The target is a PIN domain-containing protein from Nocardia: MSVADHTALTSLARSPLFGQVIMRQFTQQRRIMVVPTVSLMAAMRAVDNIDELGRLLDNRVAVRWAELDAATAIRTGTTVPMADDHTEWPLVAPVVFTAQHLDMPVLTAKPELYRGYKVQIAPMP

The starting design is a 79-residue minibinder: NNPGGILTKDDFKEVLRENLPKREAEIIIAYLENYPEPEMYKRAARAFYDEADFKFPKDGEIPKGTFIEVAKKLAAMLQ

The two are predicted to dock like this:
Amino acid sequence: MSVADHTALTSLARSPLFGQVIMRQFTQQRRIMVVPTVSLMAAMRAVDNIDELGRLLDNRVAVRWAELDAATAIRTGTTVPMADDHTEWPLVAPVVFTAQHLDMPVLTAKPELYRGYKVQIAPMP
Amino acid sequence: NNPGGILTKDDFKEVLRENLPKREAEIIIAYLENYPEPEMYKRAARAFYDEADFKFPKDGEIPKGTFIEVAKKLAAMLQ
């Protein structure tokens, strides 16, 4: 099971075959990809093919959404410290909170975003 | 009777590079380089079989010749 950030979602959409291979692996291994909704928001702004990303994530077996409701936002803001580069913190913090709360690695194409946080990394290309 | 024997990790990468568009092959190979577990390429190969509508071998041993056919079918579907 893994928590996906916006860079992982963008990586899935880089090619049609790659995204399908990854999502099939999650389904076949009965692994859950937890997607914070802020990760989805940022990825949908970043990808060239939003329809392809949408189809990849339309997977009721493997995909679970982590909503950022007010209670979760309060806990995230009070428990996840801000790194020196605060411009990335709004996208990183919900991922860190979710990963620590669920005891799951972070699926990311930019592991450097998580330096200084106590999370395990599952790298993406 | 397995022409070319059983698929290895190096065979997997070679088949991808020879039969898929460069972008598709290199992204998948880059992913697998982050996950060096001996069986990880076999899991990726299973996903290839499923996408190509091939039956994956029951024993999990992948004939190289059949995997080439799978990759060629996927390459044709990408056009």
């Amino acid at each position: 099971m893994s928590v996906a950030d916006h860079t992982a979602l963008t990586s899935l959409a880089r090619s049609p075959l790659f995204g399908q291979v990854i999502m099939r692996q999650f389904t076949q291994q009965r692994r859950i990809m937890v997607v914070p909704t802020v990760s989805l928001m940022a990825a949908m702004r970043a990808v060239d093919n939003i329809d392809e990303l949408g189809r990849l994530l339309d997977n009721r077996v493997a995909v679970r959404w982590a909503e950022l409701d007010a209670a979760t936002a309060i806990r995230t803001g009070t428990t996840v410290p801000m790194a020196d580069d605060h411009t990335e913190w709004p996208l990183v913090a919900p991922v860190v909170f979710t990963a620590q709360h669920l005891d799951m690695p972070v699926l990311t194409a930019k592991p450097e975003l998580y330096r200084g946080y106590k999370v395990q990394i599952a790298p993406m290309p | 009777n397995n022409p070319g024997g059983i698929l290895t990790k190096d065979d997997f990468k070679e088949v991808l590079r020879e039969n898929l568009p460069k972008r598709e092959a290199e992204i998948i190979i880059a992913y697998l380089e982050n996950y060096p577990e001996p069986e990880m390429y076999k899991r990726a190969a299973r996903a290839f079989y499923d996408e190509a509508d091939f039956k994956f071998p029951k024993d999990g041993e992948i004939p190289k010749g059949t995997f080439i056919e799978v990759a060629k079918k996927l390459a044709a579907m990408l056009q």

The site combines a mostly helical stretch of the target, R14 to Q29, with its tail, P123 to P125. The binder's second helix lies across target R14, L17 and F18 and reaches the tail, while its third helix meets target V21, R24 and several glutamines. Every structure and binding outcome here comes from computation, with nothing measured. Each trial makes one or more swaps in the incumbent, the best binder so far.

Would N34M and R43N together tighten or loosen the grip on the target?

Prediction: Tighten it, and both swaps carry forward. On the second helix, N34 touches only target P123, whereas the longer, greasier methionine also reaches M124 and P125. On the third, R43 rests against target Q29, and asparagine just grazes Q28 and Q29. Better coverage of the tail is a plausible explanation, but this trial cannot separate the swaps.

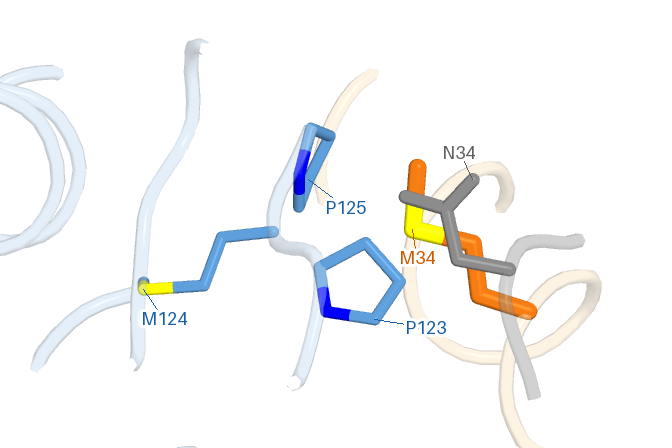
N34M beside target P123, M124 and P125, with the old side chain gray, the new one orange and target residues blue. Each close-up shows one of several predicted models, with close polar atoms joined by dashes; the discussion ignores those that don't recur across predictions.

Is it true that N43P would leave binding unaffected?

Prediction: No, binding would drop sharply, so the incumbent stays. N43 only brushes target Q28 and Q29, yet with proline there the binder cannot be placed reliably. Proline lacks the backbone NH that helices use for hydrogen bonding, so it may distort the third helix.

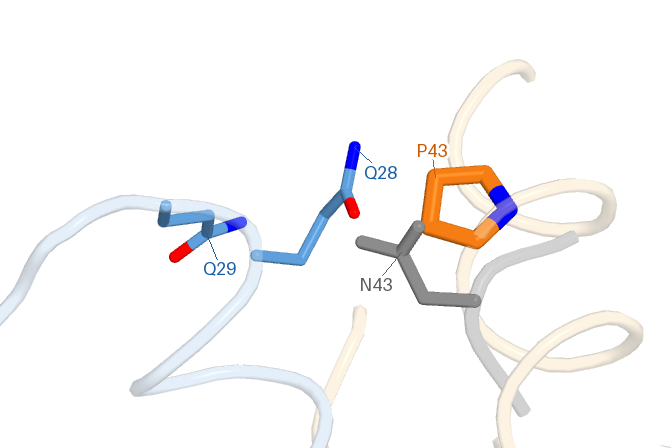
N43P laid onto the earlier design's pose, near target Q28 and Q29.

Claim: the E51L variant and the incumbent bind about equally. True or false?

Prediction: False; the variant binds far better and becomes the incumbent. E51, on the third helix, leans on target Q20, and leucine keeps that contact while adding V21. The likely benefit is that a nonpolar side chain suits the valine's surface, whereas a carboxylate is costly to pull out of water.

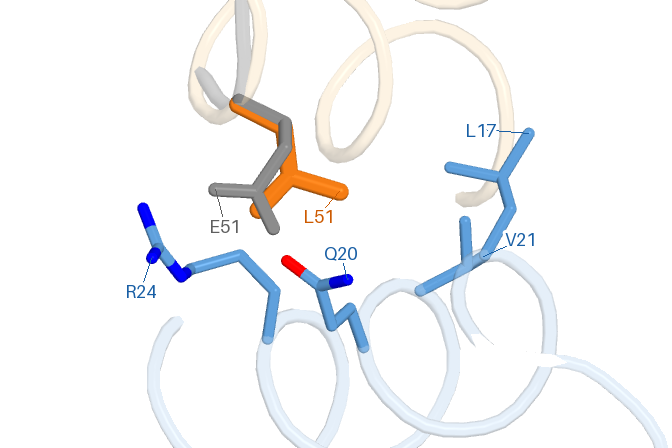
E51L with the old binder laid onto the new pose, among target L17, Q20, V21 and R24.

Would Y31K, Y35L and L51V tighten or loosen the grip?

Prediction: Loosen it greatly, and none is kept. Y31, on the second helix, nestles against target F18, I22 and P125 and hydrogen bonds to Q25. Lysine gives up target I22 and Q25, bonds to S11 and the P125 backbone, and brings its positive charge close to R14. In the following loop, Y35L trades a backbone bond with target P123 for contact with F18 and P125, while L51V loses target V21. The whole binder shifts, so no one swap can take the blame.

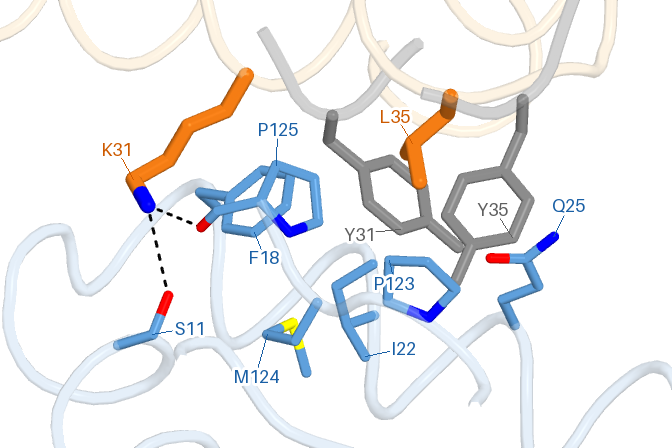
Y31K and Y35L with target S11, F18, I22, Q25 and P123 to P125.

Is it true that I27S would leave binding unaffected?

Prediction: No, binding would rise, and the swap carries forward. I27, on the second helix, presses against target R14 and F18. Serine still touches F18 and now hydrogen bonds to R14. Nearby, binder E24 gains a bond to the target's F18 backbone, although binder Y31 loses its bond to target Q25. Either the new hydroxyl helps, or a smaller side chain lets the helix settle more snugly.

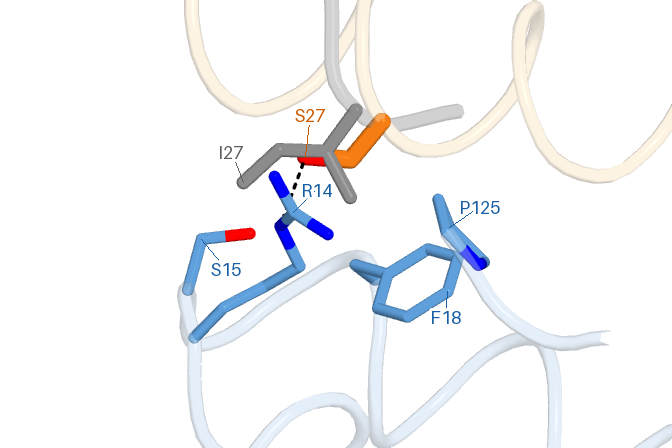
I27S with target R14, S15, F18 and P125.

Claim: the R46S variant and the incumbent bind about equally. True or false?

Prediction: True, about equally, so the incumbent stands. Binder position 46, on the third helix, bonds to target Q28 through its backbone either way. Serine replaces arginine's packing against that glutamine with another hydrogen bond, apparently an even trade.

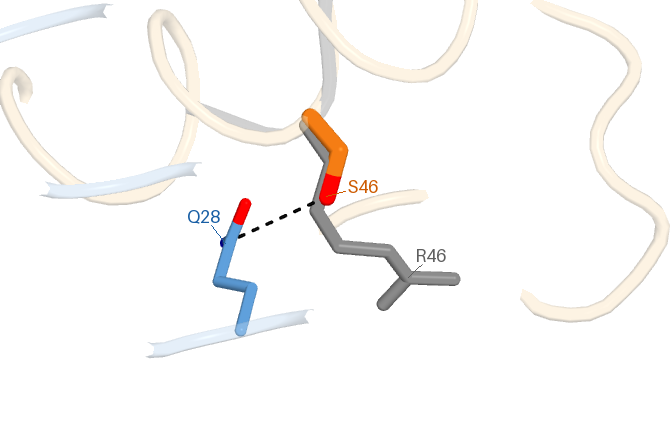
R46S next to target Q28.

Would pairing N43R with R46S tighten or loosen the grip?

Prediction: Neither, likely, and the pair is set aside. N43 skims target Q25, Q28 and Q29, while the restored arginine settles against Q29. Binder S46 behaves as before. Since R46S alone changes little, position 43 seems content with either residue, which hints that N34M mattered more in the first trial.

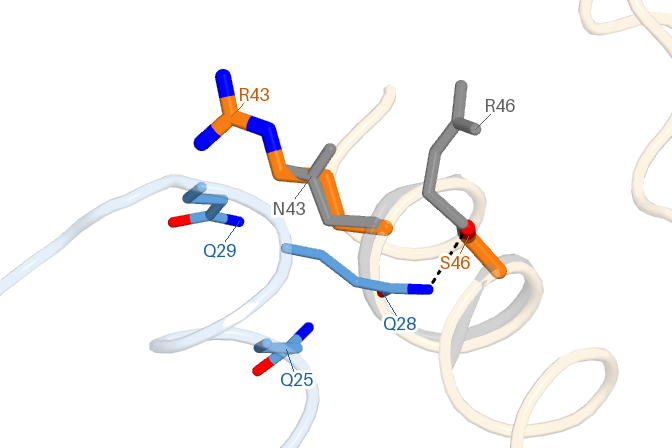
N43R and R46S with target Q25, Q28 and Q29.

Is it true that R23Q, Y35I and A47Y would leave binding unaffected?

Prediction: No, binding would drop steeply, and the incumbent remains. Binder R23 and Y35 hydrogen bond to the target backbone at R14 and P123 respectively, and binder A47 fits against target V21 and R24. The variant yields no trustworthy arrangement, so its contacts are unknown. Tyrosine may be too large for alanine's place on the third helix, but losing either backbone bond could also matter.

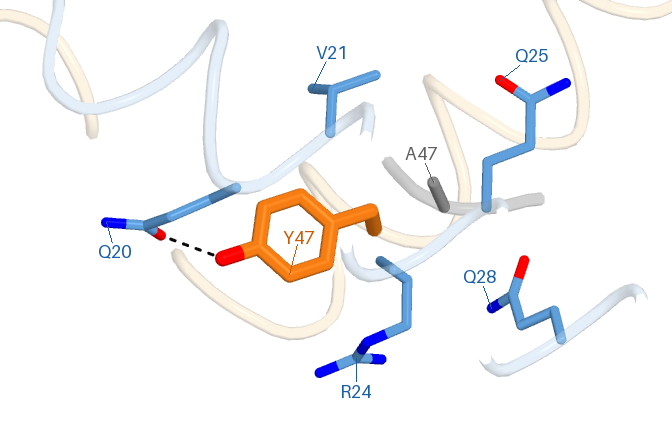
A47Y with target Q20, V21, R24, Q25 and Q28.

Claim: the A30I variant and the incumbent bind about equally. True or false?

Prediction: False; the variant binds worse and is dropped. Both side chains touch target P125 from the second helix, so the contacts do not explain the loss. The bulky, branched isoleucine may simply fit less comfortably.

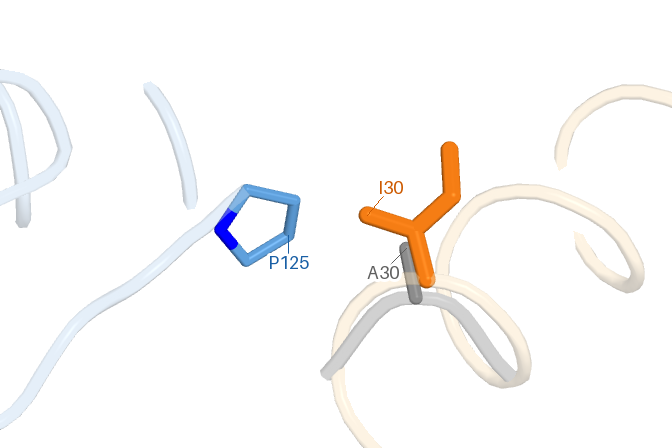
A30I next to target P125.

Would E24R tighten or loosen the grip?

Prediction: Loosen it a great deal, so E24 stays. From the second helix, this glutamate lies along target S15, P16 and L17, hydrogen bonding to S15 and to the backbone of L17 and F18. Arginine retains only the P16 contact, and binder R23 and S27 lose their bonds to target R14. A carboxylate suits the exposed NH groups at the start of a target helix, and arginine's inability to cap them probably explains the loss.

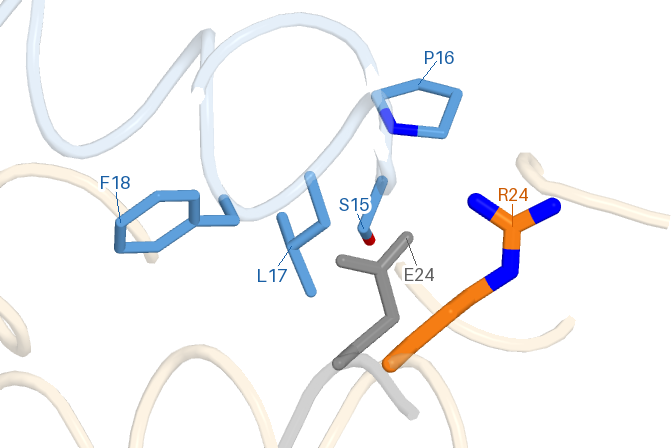
E24R with target S15, P16, L17 and F18.

Is it true that E39D, R46S and F48M would leave binding unaffected?

Prediction: No, binding would rise, and all three join the incumbent. Binder position 39 sits in a loop and makes no lasting target contact in either form. S46 again adds a bond to target Q28. On the third helix, M48 touches target V21 more lightly than F48 does, and elsewhere binder I28 loses target L17. These contacts do not account for the gain. R46S alone is about neutral, which points to one of the other swaps or to the combination.

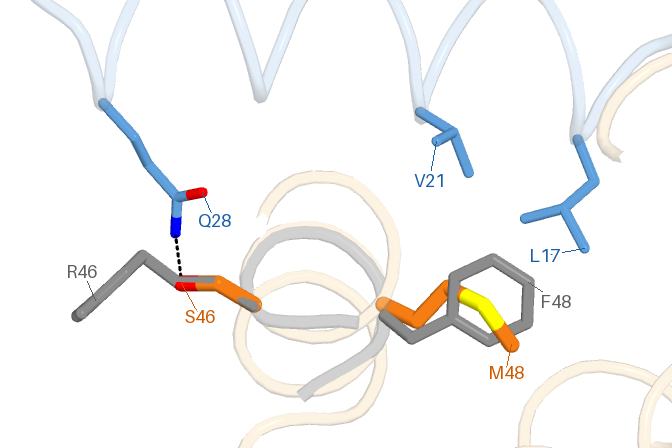
R46S and F48M with target L17, V21 and Q28.

Claim: the S27A variant and the incumbent bind about equally. True or false?

Prediction: True, about equally, and serine is retained. Alanine keeps the contact with target F18 but cannot make serine's bond to R14, and binder E24 loses its bond to target S15. Neither bond appears essential, which suggests that I27S helps mainly by removing bulk.

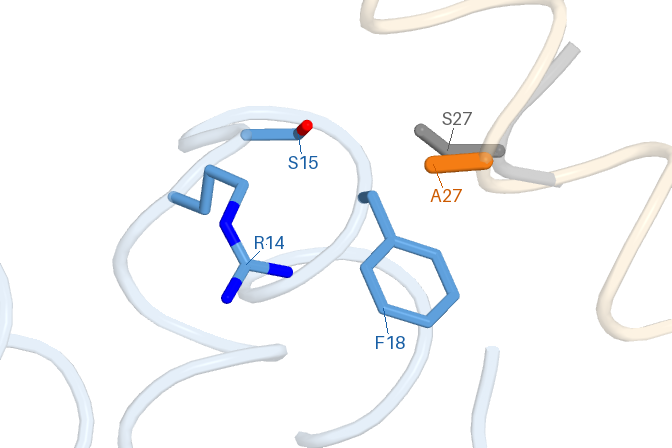
S27A with target R14, S15 and F18.

Would E24I, S27E and L51H tighten or loosen the grip?

Prediction: Loosen it severely, leaving the incumbent in place. I24 touches target L17 but forfeits all of glutamate's hydrogen bonds. E27 forms a salt bridge with target R14 and a bond to S15. H51 bonds to target Q20 and meets L17, but gives up leucine's contacts with V21 and R24. The new polar links apparently fail to offset the losses, though each swap's share is unknown.

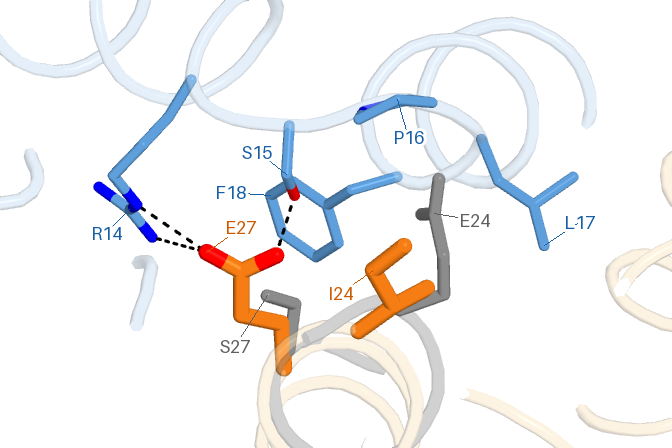
E24I and S27E with target R14 through F18.

Is it true that M34L would leave binding unaffected?

Prediction: Yes, essentially unaffected, so methionine stays. Leucine covers the same target residues, P123, M124 and P125. The tail seems to accept either of these similarly sized hydrophobic side chains.

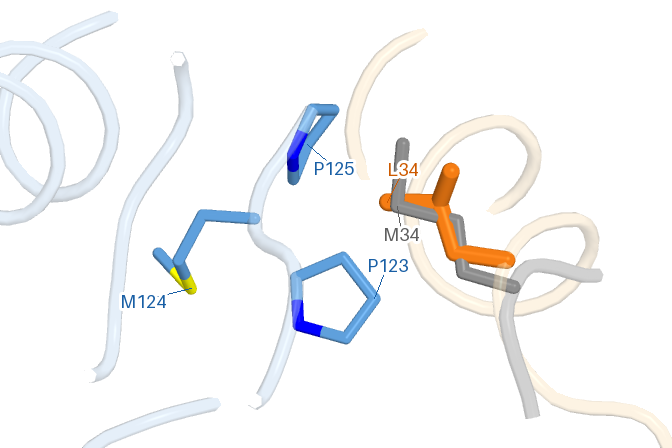
M34L along target P123, M124 and P125.

Claim: a variant with E24H and A47N binds about as well as the incumbent. True or false?

Prediction: False; it binds far worse and is discarded. H24 preserves most of glutamate's contacts but lacks its negative charge and its bond to the target's F18 backbone. N47 still meets target V21 and R24, bonding to Q28 through its side chain where alanine uses its backbone. These changes look modest for so large a drop. A poorer helix cap, crowding at binder position 47, or both could be responsible.

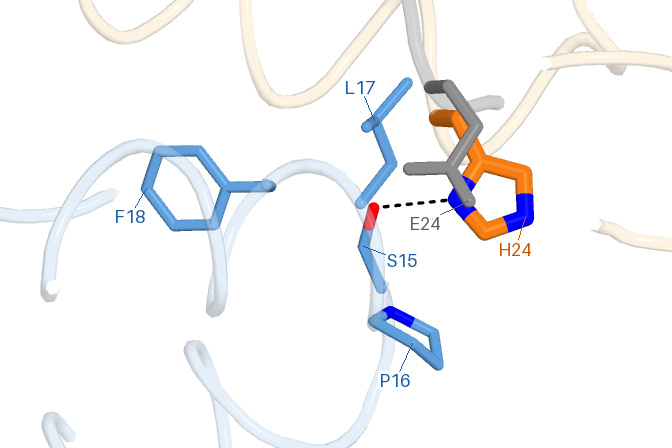
E24H with target S15, P16, L17 and F18.

Would E24Q, A47K and D50H tighten or loosen the grip?

Prediction: Loosen it drastically, and the incumbent holds. No dependable model of the complex emerges, so only the old contacts offer clues. E24Q neutralizes the group capping the target helix, D50H removes the third helix's salt bridge to target R24, and A47K puts a long, positive side chain where alanine meets that same arginine. Any of these could hurt.

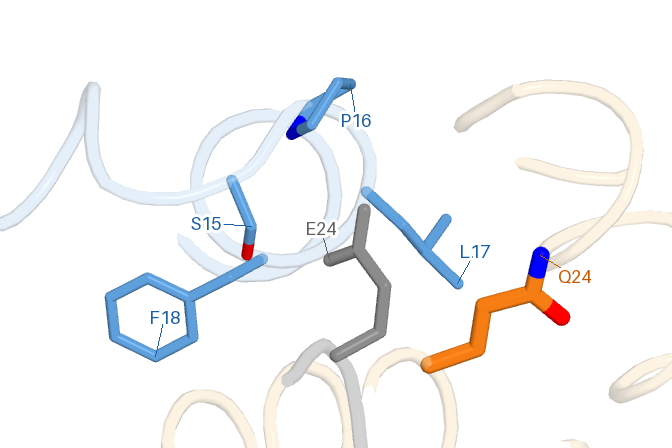
E24Q laid onto the earlier design's pose, near target S15, P16, L17 and F18.

The best design overall carries I27S, N34M, E39D, R43N, R46S, F48M and E51L, and is predicted to bind far better than the start: NNPGGILTKDDFKEVLRENLPKREAESIIAYLEMYPEPDMYKNAASAMYDLADFKFPKDGEIPKGTFIEVAKKLAAMLQ

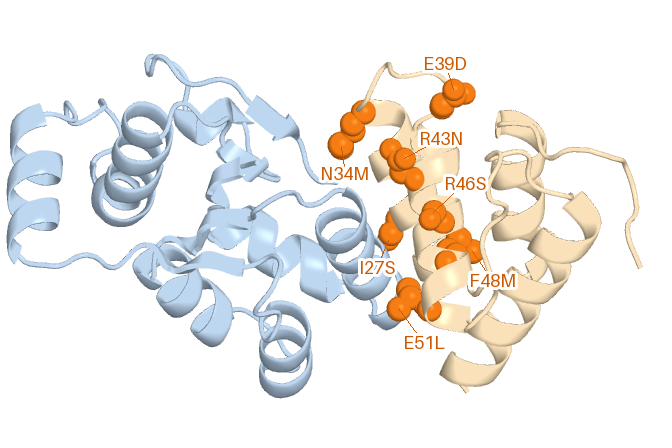
The whole final complex, with the target pale blue, the binder pale orange and side chains that differ from the start as orange spheres.

So what does this target want from a binder? On the second helix, the predictions favor glutamate at 24, facing the backbone of target L17 and F18. Every variant that replaces it fares far worse, though only arginine is tried alone. They also favor small residues nearby, serine or alanine at 27 and alanine at 30, and methionine or leucine at 34 against the target's tail. Binder Y31 and Y35 complete this patch in the confidently modelled final interface, but are only ever changed alongside other residues.

On the third helix, the predictions favor leucine at 51, against target Q20, V21 and R24, the one swap to give a large computed gain. Binder A47 and D50 seem worth keeping beside target R24, although that evidence also comes from combined swaps. There is more freedom at binder position 43, which takes asparagine or arginine, and at 46, which takes serine or arginine.

The predictions argue against arginine at binder position 24, isoleucine's bulk at 27 or 30, glutamate at 51 and proline at 43. More tentatively, they discourage adding positive charge beside target R14 or R24.